# Side-chain preferences of an antibody Fv at the surface of acyl carrier protein

The starting design was an antibody Fv, comprising heavy (HC) and light (LC) variable domains, that sat across helices and loops of a bacterial acyl carrier protein. Nothing here was measured: the structures were predicted, and every outcome was inferred from them.

Target: MTNSQDIAQRVRQVLAQQARLSHDALTLDDTADLYQAGMTSHASVNVMLALEAEFDVEFPDHMLTRAVFASISAITAAVARLTDA

Starting design: VH: QVQLQQSGPRLVRPSQTLSLTCAISGDSVSTTGAGWSWIRQSPSRGLEWLGRTFYLFFVSNDYAVSVKSRITVNPDTSRNQFTLQLNSVTPEDTALYYCARRDSGISRRGGQVLGYWGQGTLVTVSS VL: QSALTQPASVSGSPGQSITISCTGTSSDIGNSKGINWYQQHPDKAPKVLLYEVSKRPSGVSSRFSGSKSGNTASLTISGLQAEDQADYHCSSGDPYENLVFGGGTKLTVL

The predicted pose of the binder on its target:
Amino acid sequence: MTNSQDIAQRVRQVLAQQARLSHDALTLDDTADLYQAGMTSHASVNVMLALEAEFDVEFPDHMLTRAVFASISAITAAVARLTDA
Amino acid sequence: QVQLQQSGPRLVRPSQTLSLTCAISGDSVSTTGAGWSWIRQSPSRGLEWLGRTFYLFFVSNDYAVSVKSRITVNPDTSRNQFTLQLNSVTPEDTALYYCARRDSGISRRGGQVLGYWGQGTLVTVSS
Amino acid sequence: QSALTQPASVSGSPGQSITISCTGTSSDIGNSKGINWYQQHPDKAPKVLLYEVSKRPSGVSSRFSGSKSGNTASLTISGLQAEDQADYHCSSGDPYENLVFGGGTKLTVL
Repeated sequence: MTNSQDIAQRVRQVLAQQARLSHDALTLDDTADLYQAGMTSHASVNVMLALEAEFDVEFPDHMLTRAVFASISAITAAVARLTDA
Repeated sequence: QVQLQQSGPRLVRPSQTLSLTCAISGDSVSTTGAGWSWIRQSPSRGLEWLGRTFYLFFVSNDYAVSVKSRITVNPDTSRNQFTLQLNSVTPEDTALYYCARRDSGISRRGGQVLGYWGQGTLVTVSS
Repeated sequence: QSALTQPASVSGSPGQSITISCTGTSSDIGNSKGINWYQQHPDKAPKVLLYEVSKRPSGVSSRFSGSKSGNTASLTISGLQAEDQADYHCSSGDPYENLVFGGGTKLTVL
């Protein structure tokens, strides 16, 4: 399993528990818009906090945007940058 | 460097709306992750957080339960300020009002740390 | 009526140590990581002394320390100096939760 695939799988688990999606986060396409799939702004805060705990990172304030949290692939890329740094 | 300058009336009659303004320099009200709060202080109640506005994912507002039905906090990007409106005031709303900004140099994991404060505005509510 | 309980006043002599307590519920104190302390001199706005229970911002003396046990957080000031005479406020608020404050403690340095 590549590092990116491991991150994406763990991101999917966090979303399954926190994001309150209308679709199963384990099978949702990596580029699907999470807000259109049912993630609310309140759920976004819970997802962000759970991701910080899962990966032992803190998102810088400028990353806490709709664009960064809009898809599994965008979240995975952000987490990858934070864990490589 | 971030500086907060308050303005607004010092006397408001009961049942009217209290309106205060906090002008921001050295930062933008729309800075992602910044939190902009109103706090008041009185001898009987001490410090009391009233509410906040902030840009995180979306523009969001949070209000203290005690005032939630009467309060609005609005950002104004064109004037780089944020405002407090507190409706239907009574003499119990008499207090020293502060605006404040979250300290972005301190981790969010530690909660909400108010690192920058305005000078304070004493508002008296009486006939 | 403050959500967090602090003594109304404490006093000490120069060079001594004092402790100010802040007691609340398990949700406000016991299980919270967002416990902060502010110092407020007369006619001034509060200034951050401690955050996250015990962490000091840059520029705050190591004479100020913090701890938590059960539902009580504590601020300890060692080596009291005249300029420590001020009001001290505790607060609680985990990320994106509402803030609550203690009633404040007046410290007198005799």

Numbering is sequential along each chain, and residues without an HC or LC label belong to the target. In CDR-H2, HC Phe57 lay against Ser44, Val45, Met48, Leu64, Thr65 and Phe69, a largely nonpolar patch. CDR-H3 met the acidic residues Glu52, Asp56, Glu58 and Asp61, while LC Tyr96, in CDR-L3, rested on Val45 and Met48.

## CDR-H2 and CDR-H1

The first trial changed HC serine 60, which had no lasting contact with the target, to histidine. The variant ranked higher than the start and became the template, the best design so far and the basis for further swaps. HC His60 reached Ser41, probably because its ring spanned a gap that serine could not. Elsewhere, HC Phe57 gained a backbone hydrogen bond to Arg66 and HC Arg108 a salt bridge to Glu58, while LC Tyr96 left Met48.

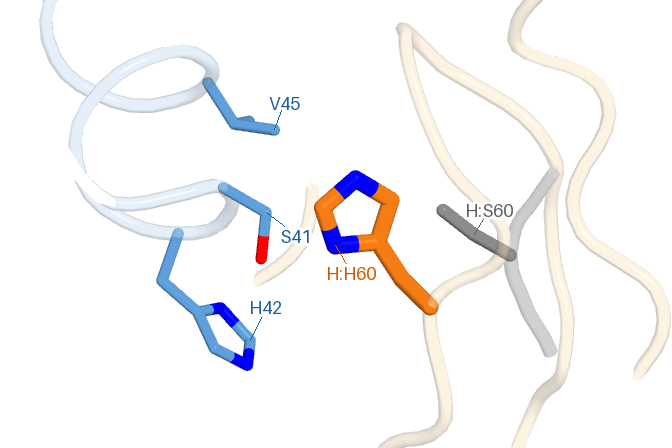
HC serine 60 (old side chain, gray) to histidine (new, orange), with target Ser41, His42 and Val45 in blue. Here and below, any dashes link polar atoms that lie close in one sampled model; some don't hold up in repeat predictions, and the text doesn't count them.

The second trial combined HC threonine 32 to valine with HC phenylalanine 58 to glycine. The threonine had touched Asp61 and Leu64, and the phenylalanine Tyr35, Ser41 and Arg66. Predicted affinity was far higher, and both swaps entered the template. HC Val32 kept only Leu64, HC Gly58 merely grazed Ser41, and HC Phe57 now lay against that serine. Valine suits a nonpolar neighbour, and glycine may have let the loop settle, but neither swap was tested alone.

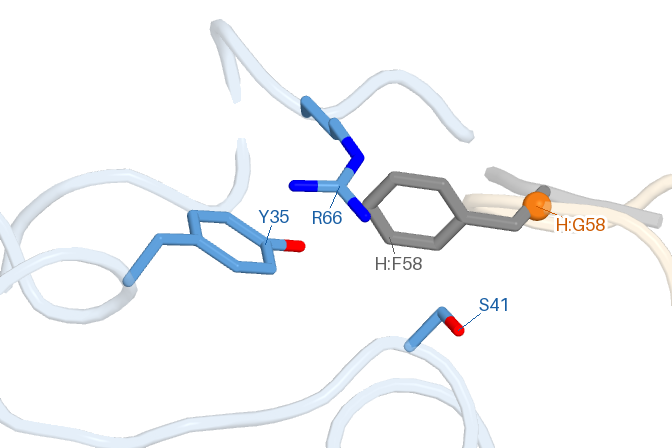
HC phenylalanine 58 to glycine, beside target Tyr35, Ser41 and Arg66.

## CDR-H3 and the acidic patch

Next, HC arginine 108 was changed to asparagine. The arginine had lain against Met48 and Glu58, formed salt bridges with Glu52 and Glu58, and made hydrogen bonds from its backbone to Glu58 and to the backbone of Phe59. The swap was predicted to be harmful. Asparagine touched and hydrogen-bonded to Glu58 alone, and HC Ser107 lost its bond to that residue, although HC Arg109 gained contact with Glu52. A short, neutral amide presumably lacked the reach and charge to link the glutamates.

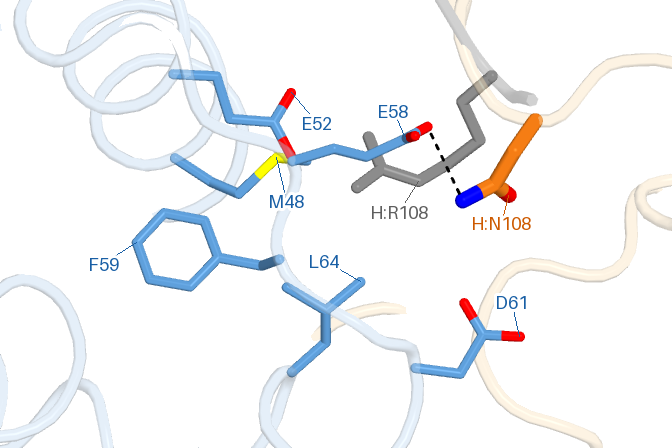
HC arginine 108 to asparagine, with target Met48, Glu52, Glu58 and Phe59.

The fourth trial paired HC serine 107 to tyrosine with HC arginine 109 to glutamine. The serine had hydrogen-bonded to Glu58, and the arginine had leaned on it. This variant ranked far below the template. Tyrosine found no stable partner, while glutamine hydrogen-bonded to Glu52. Losing the serine's bond, a positive charge, or both could have been responsible.

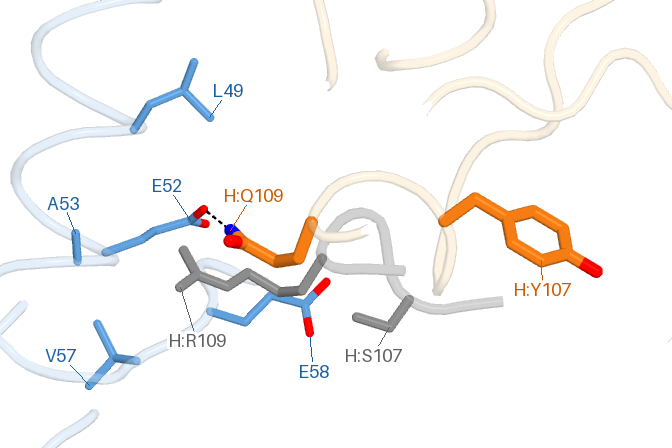
HC serine 107 to tyrosine and HC arginine 109 to glutamine, near target Glu52, Val57 and Glu58.

Changing HC arginine 108 to methionine replaced the residue linking Glu52, Glu58 and Phe59. Predicted affinity was much lower. Methionine only brushed the glutamates, suggesting that a long, flexible chain was insufficient without a charged, hydrogen-bonding tip.

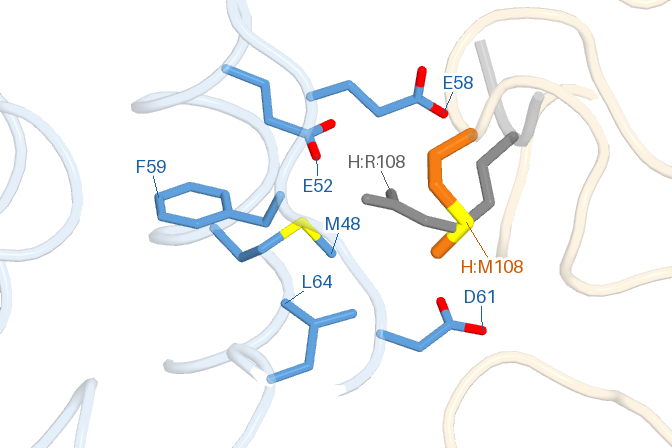
HC arginine 108 to methionine, with target Met48, Glu52 and Glu58.

The sixth trial took HC leucine 56 to isoleucine and HC arginine 108 to glutamate. The leucine had touched Val45 and Leu64, and the arginine had paired with Glu52 and Glu58. Together, the swaps were predicted to be very harmful. Isoleucine retained only Leu64, glutamate made no persistent contact, and HC Ser107 lost Glu58, though HC Arg109 picked up the Phe59 backbone. Repulsion from the acidic patch was a likely cause, but the isoleucine may have contributed.

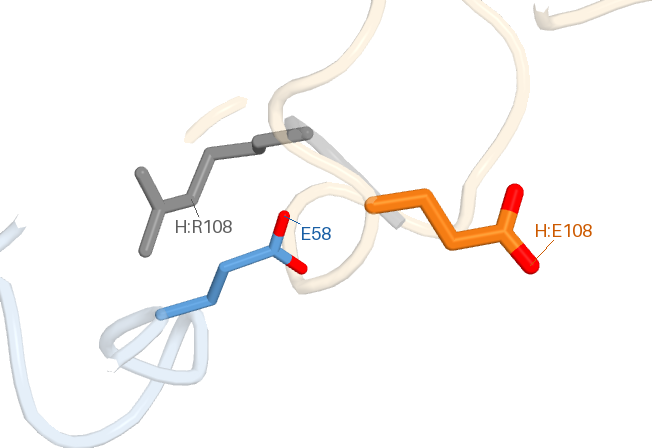
HC arginine 108 to glutamate near target Glu58, with the old binder overlaid on the new pose.

## The heavy-chain loops across both patches

In the seventh trial, HC phenylalanine 57 went to tyrosine and HC histidine 60 to tyrosine. The phenylalanine had occupied the nonpolar patch, while the histidine by then touched Ser41, His42 and Val45. The design ranked far lower. It could not be placed reliably on the target, so no contacts explained the result. An added hydroxyl may have suited the nonpolar patch poorly, but either swap could have been at fault.

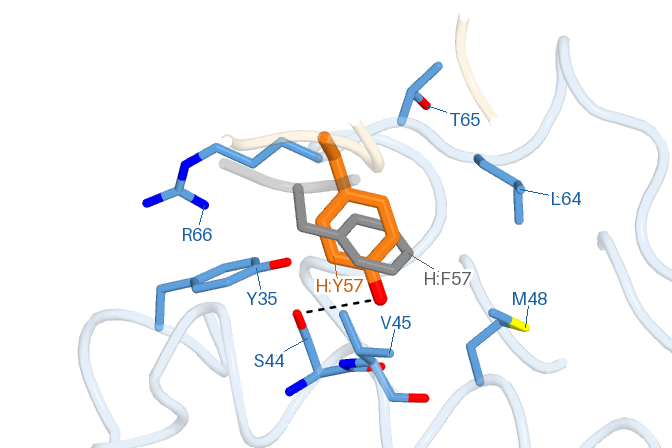
HC phenylalanine 57 to tyrosine, with target Ser44, Val45, Met48 and Leu64.

Another trial combined HC arginine 108 to leucine with HC arginine 109 to phenylalanine. Both arginines had touched Glu58, the former also holding Met48, Glu52 and Phe59. Predicted affinity was far lower. The pose was again too uncertain to interpret, although removing positive charges opposite an acidic surface offered a plausible reason.

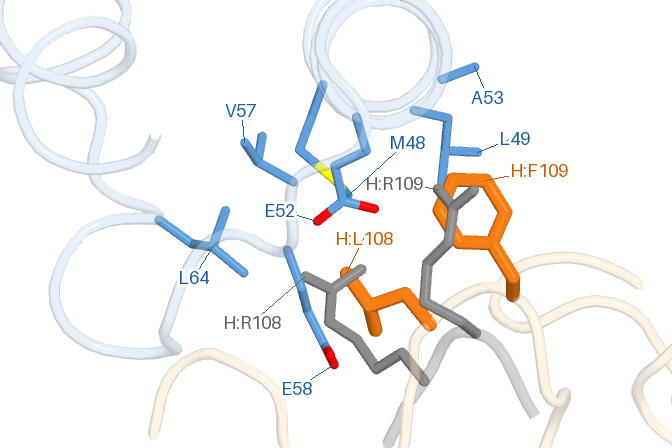
HC arginine 108 to leucine and HC arginine 109 to phenylalanine, near target Met48, Glu52 and Glu58.

The ninth trial changed HC serine 107, a hydrogen-bond partner of Glu58, to leucine. This single swap was predicted to be strongly harmful. Like tyrosine before it, leucine made no lasting contact, which suggested that the position needed a small polar side chain.

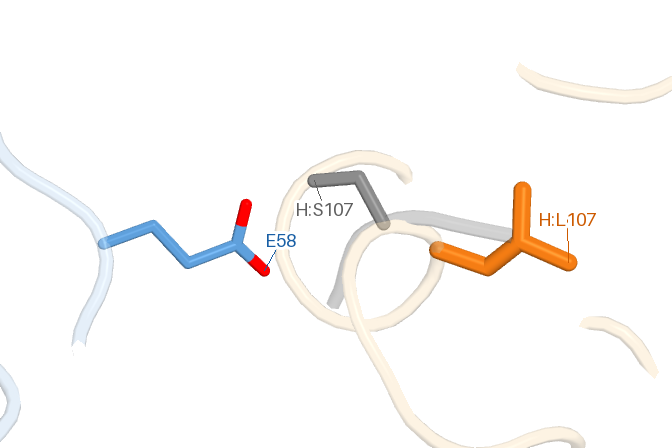
HC serine 107 to leucine, beside target Glu58.

HC arginine 108 to leucine was then tried alone, replacing the side chain that bridged Glu52 and Glu58 and rested on Met48. The variant ranked far beneath the template. Leucine did not steadily engage even Met48, so nonpolar bulk appeared to be no substitute for arginine's polar bonds.

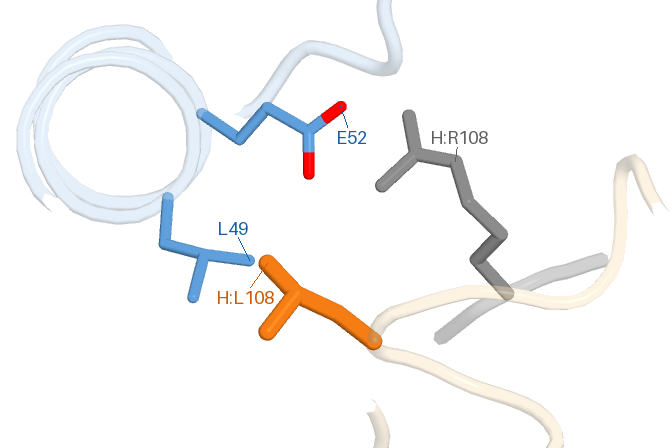
HC arginine 108 to leucine near target Leu49 and Glu52, with the old binder overlaid on the new pose.

The eleventh trial joined HC glycine 33 to tyrosine with HC arginine 108 to leucine. The glycine had no regular target partner, whereas the arginine had its network around Glu52 and Glu58. Predicted affinity was much lower than the template's. Neither new residue held a contact, and the leucine, given its effect alone, could have accounted for the decline.

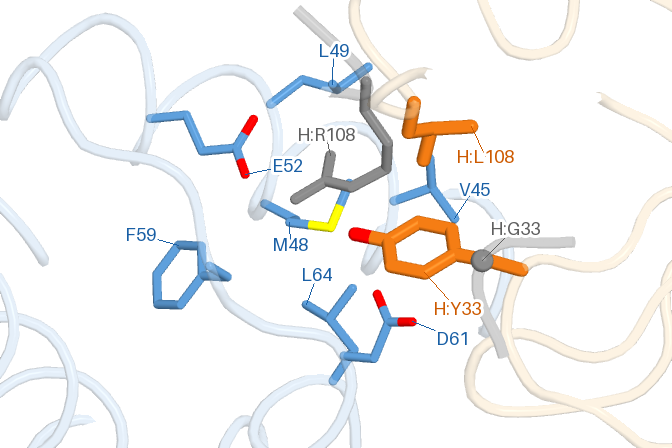
HC glycine 33 to tyrosine and HC arginine 108 to leucine, with target Met48, Glu52, Asp61 and Leu64.

## CDR-L3 and its heavy-chain neighbours

The twelfth trial changed HC glycine 33 to alanine and LC tyrosine 96 to phenylalanine. The glycine had no stable contact, and the tyrosine lay on Val45, Met48 and Leu49. The pair was predicted to be helpful and was carried into the template. HC Ala33 lightly touched Leu64, and LC Phe96 kept Val45 and Leu49. A ring without a hydroxyl may have suited these nonpolar residues, or alanine may have steadied its loop; the contacts alone did not explain the gain.

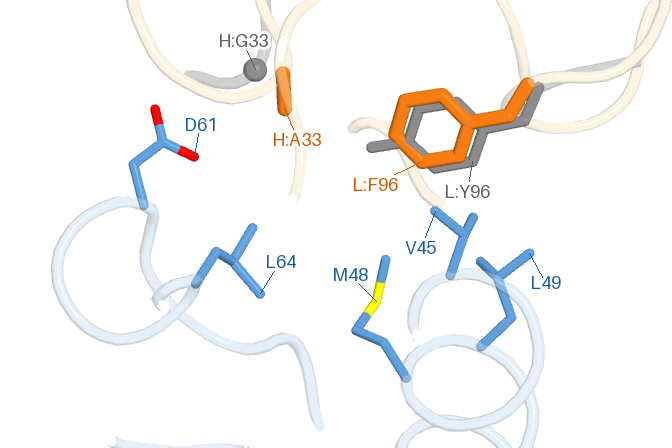
HC glycine 33 to alanine and LC tyrosine 96 to phenylalanine, with target Val45, Leu49 and Leu64.

On this template, HC arginine 108 was changed to alanine. The arginine had retained its Glu52 salt bridge and its contacts with Met48, Glu58 and Phe59. The variant ranked lower. Alanine only skimmed Leu49 and Glu52, HC Arg109 shifted its salt bridge from Asp56 to Glu58, and HC Leu56 reached Met48. These adjustments apparently could not make up for the missing polar bonds.

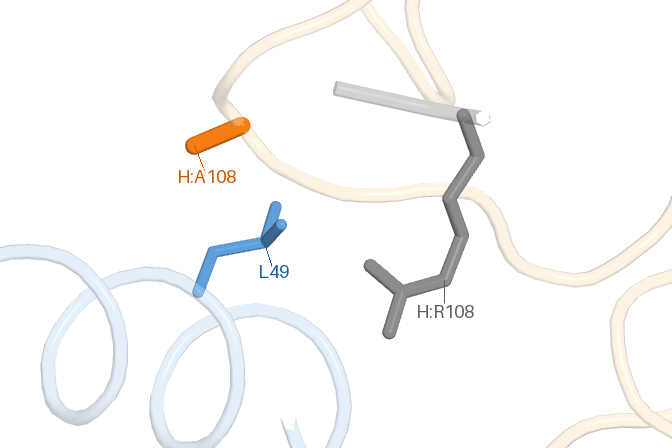
HC arginine 108 to alanine near target Leu49, with the old binder overlaid on the new pose.

The fourteenth trial combined HC phenylalanine 57 to methionine with HC arginine 108 to asparagine. The ring had covered the nonpolar patch along with Ser41 and Arg66, and the arginine had linked Glu52, Glu58 and Phe59. The combination was predicted to be very harmful. Methionine kept much of the patch but lost Met48 and Arg66, and asparagine bonded only to Glu58. HC Ser107 lost its hydrogen bond, and HC Arg109 exchanged Asp56 for Glu52 and Glu58. Asparagine alone had cost less, albeit on an earlier template, hinting that the ring also mattered.

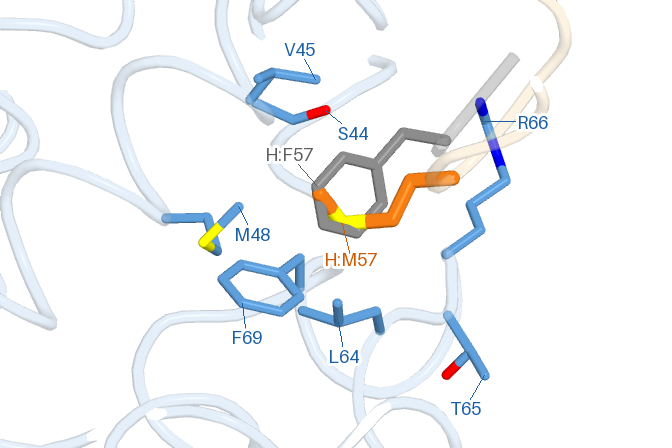
HC phenylalanine 57 to methionine, with target Val45, Met48, Leu64, Arg66 and Phe69.

The fifteenth trial took HC valine 32 to histidine and LC phenylalanine 96 to tryptophan. The valine had rested on Leu64, and the phenylalanine on Val45 and Leu49. Predicted affinity was lower. Histidine met Thr65 instead, and tryptophan only grazed Val45 and Met48, although HC Leu56 gained Met48 and HC Arg102 a salt bridge to Asp61. One or both larger side chains probably fitted less well.

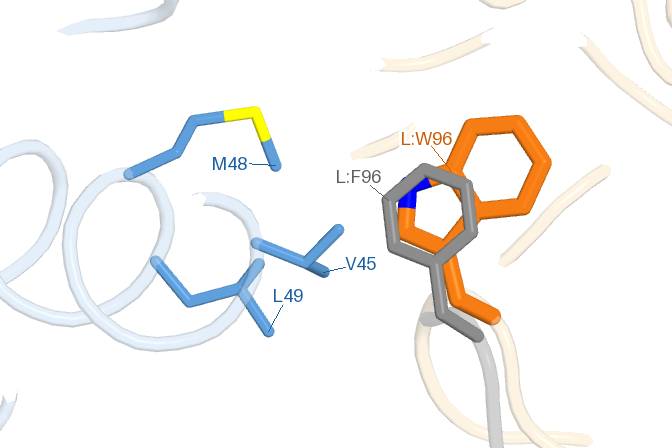
LC phenylalanine 96 to tryptophan, with target Val45, Met48 and Leu49.

## The interface as a whole

The best design was that of the twelfth trial, carrying HC Val32, HC Ala33, HC Gly58, HC His60 and LC Phe96. It ranked far higher than the start.

Final design: VH: QVQLQQSGPRLVRPSQTLSLTCAISGDSVSTVAAGWSWIRQSPSRGLEWLGRTFYLFGVHNDYAVSVKSRITVNPDTSRNQFTLQLNSVTPEDTALYYCARRDSGISRRGGQVLGYWGQGTLVTVSS VL: QSALTQPASVSGSPGQSITISCTGTSSDIGNSKGINWYQQHPDKAPKVLLYEVSKRPSGVSSRFSGSKSGNTASLTISGLQAEDQADYHCSSGDPFENLVFGGGTKLTVL

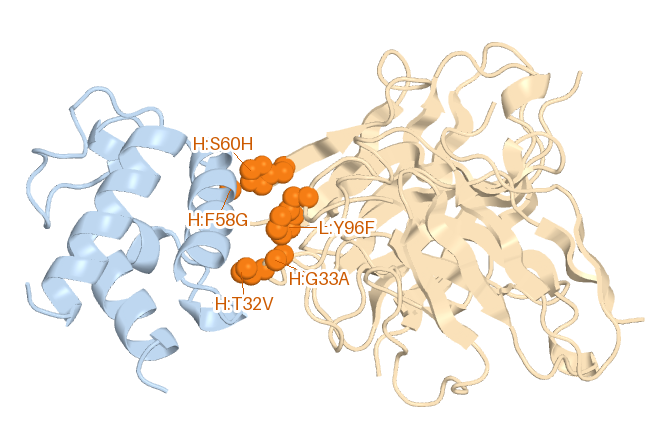
The final complex, with the target pale blue, the binder pale orange and side chains that differ from the start as orange spheres.

The predictions favored a binder that matched both patches. On the nonpolar side, this meant phenylalanine at HC 57 against Val45, Met48, Leu64 and Phe69, flanked by moderately sized hydrophobic residues: HC Val32, HC Leu56 and LC Phe96. Small residues at HC 33 and HC 58 accompanied the gains. All of these preferences rested on paired swaps.

Single swaps gave firmer support for histidine over serine at HC 60 beside Ser41, serine at HC 107 for Glu58, and above all arginine at HC 108 to join Glu52, Glu58 and the Phe59 backbone. HC Arg109 extended this charged face to Asp56. The predictions argued against neutral or acidic replacements at HC 108 and bulk at HC 107 and, more tentatively, against replacing HC Phe57 or HC Arg109, or enlarging HC Val32 and LC Phe96.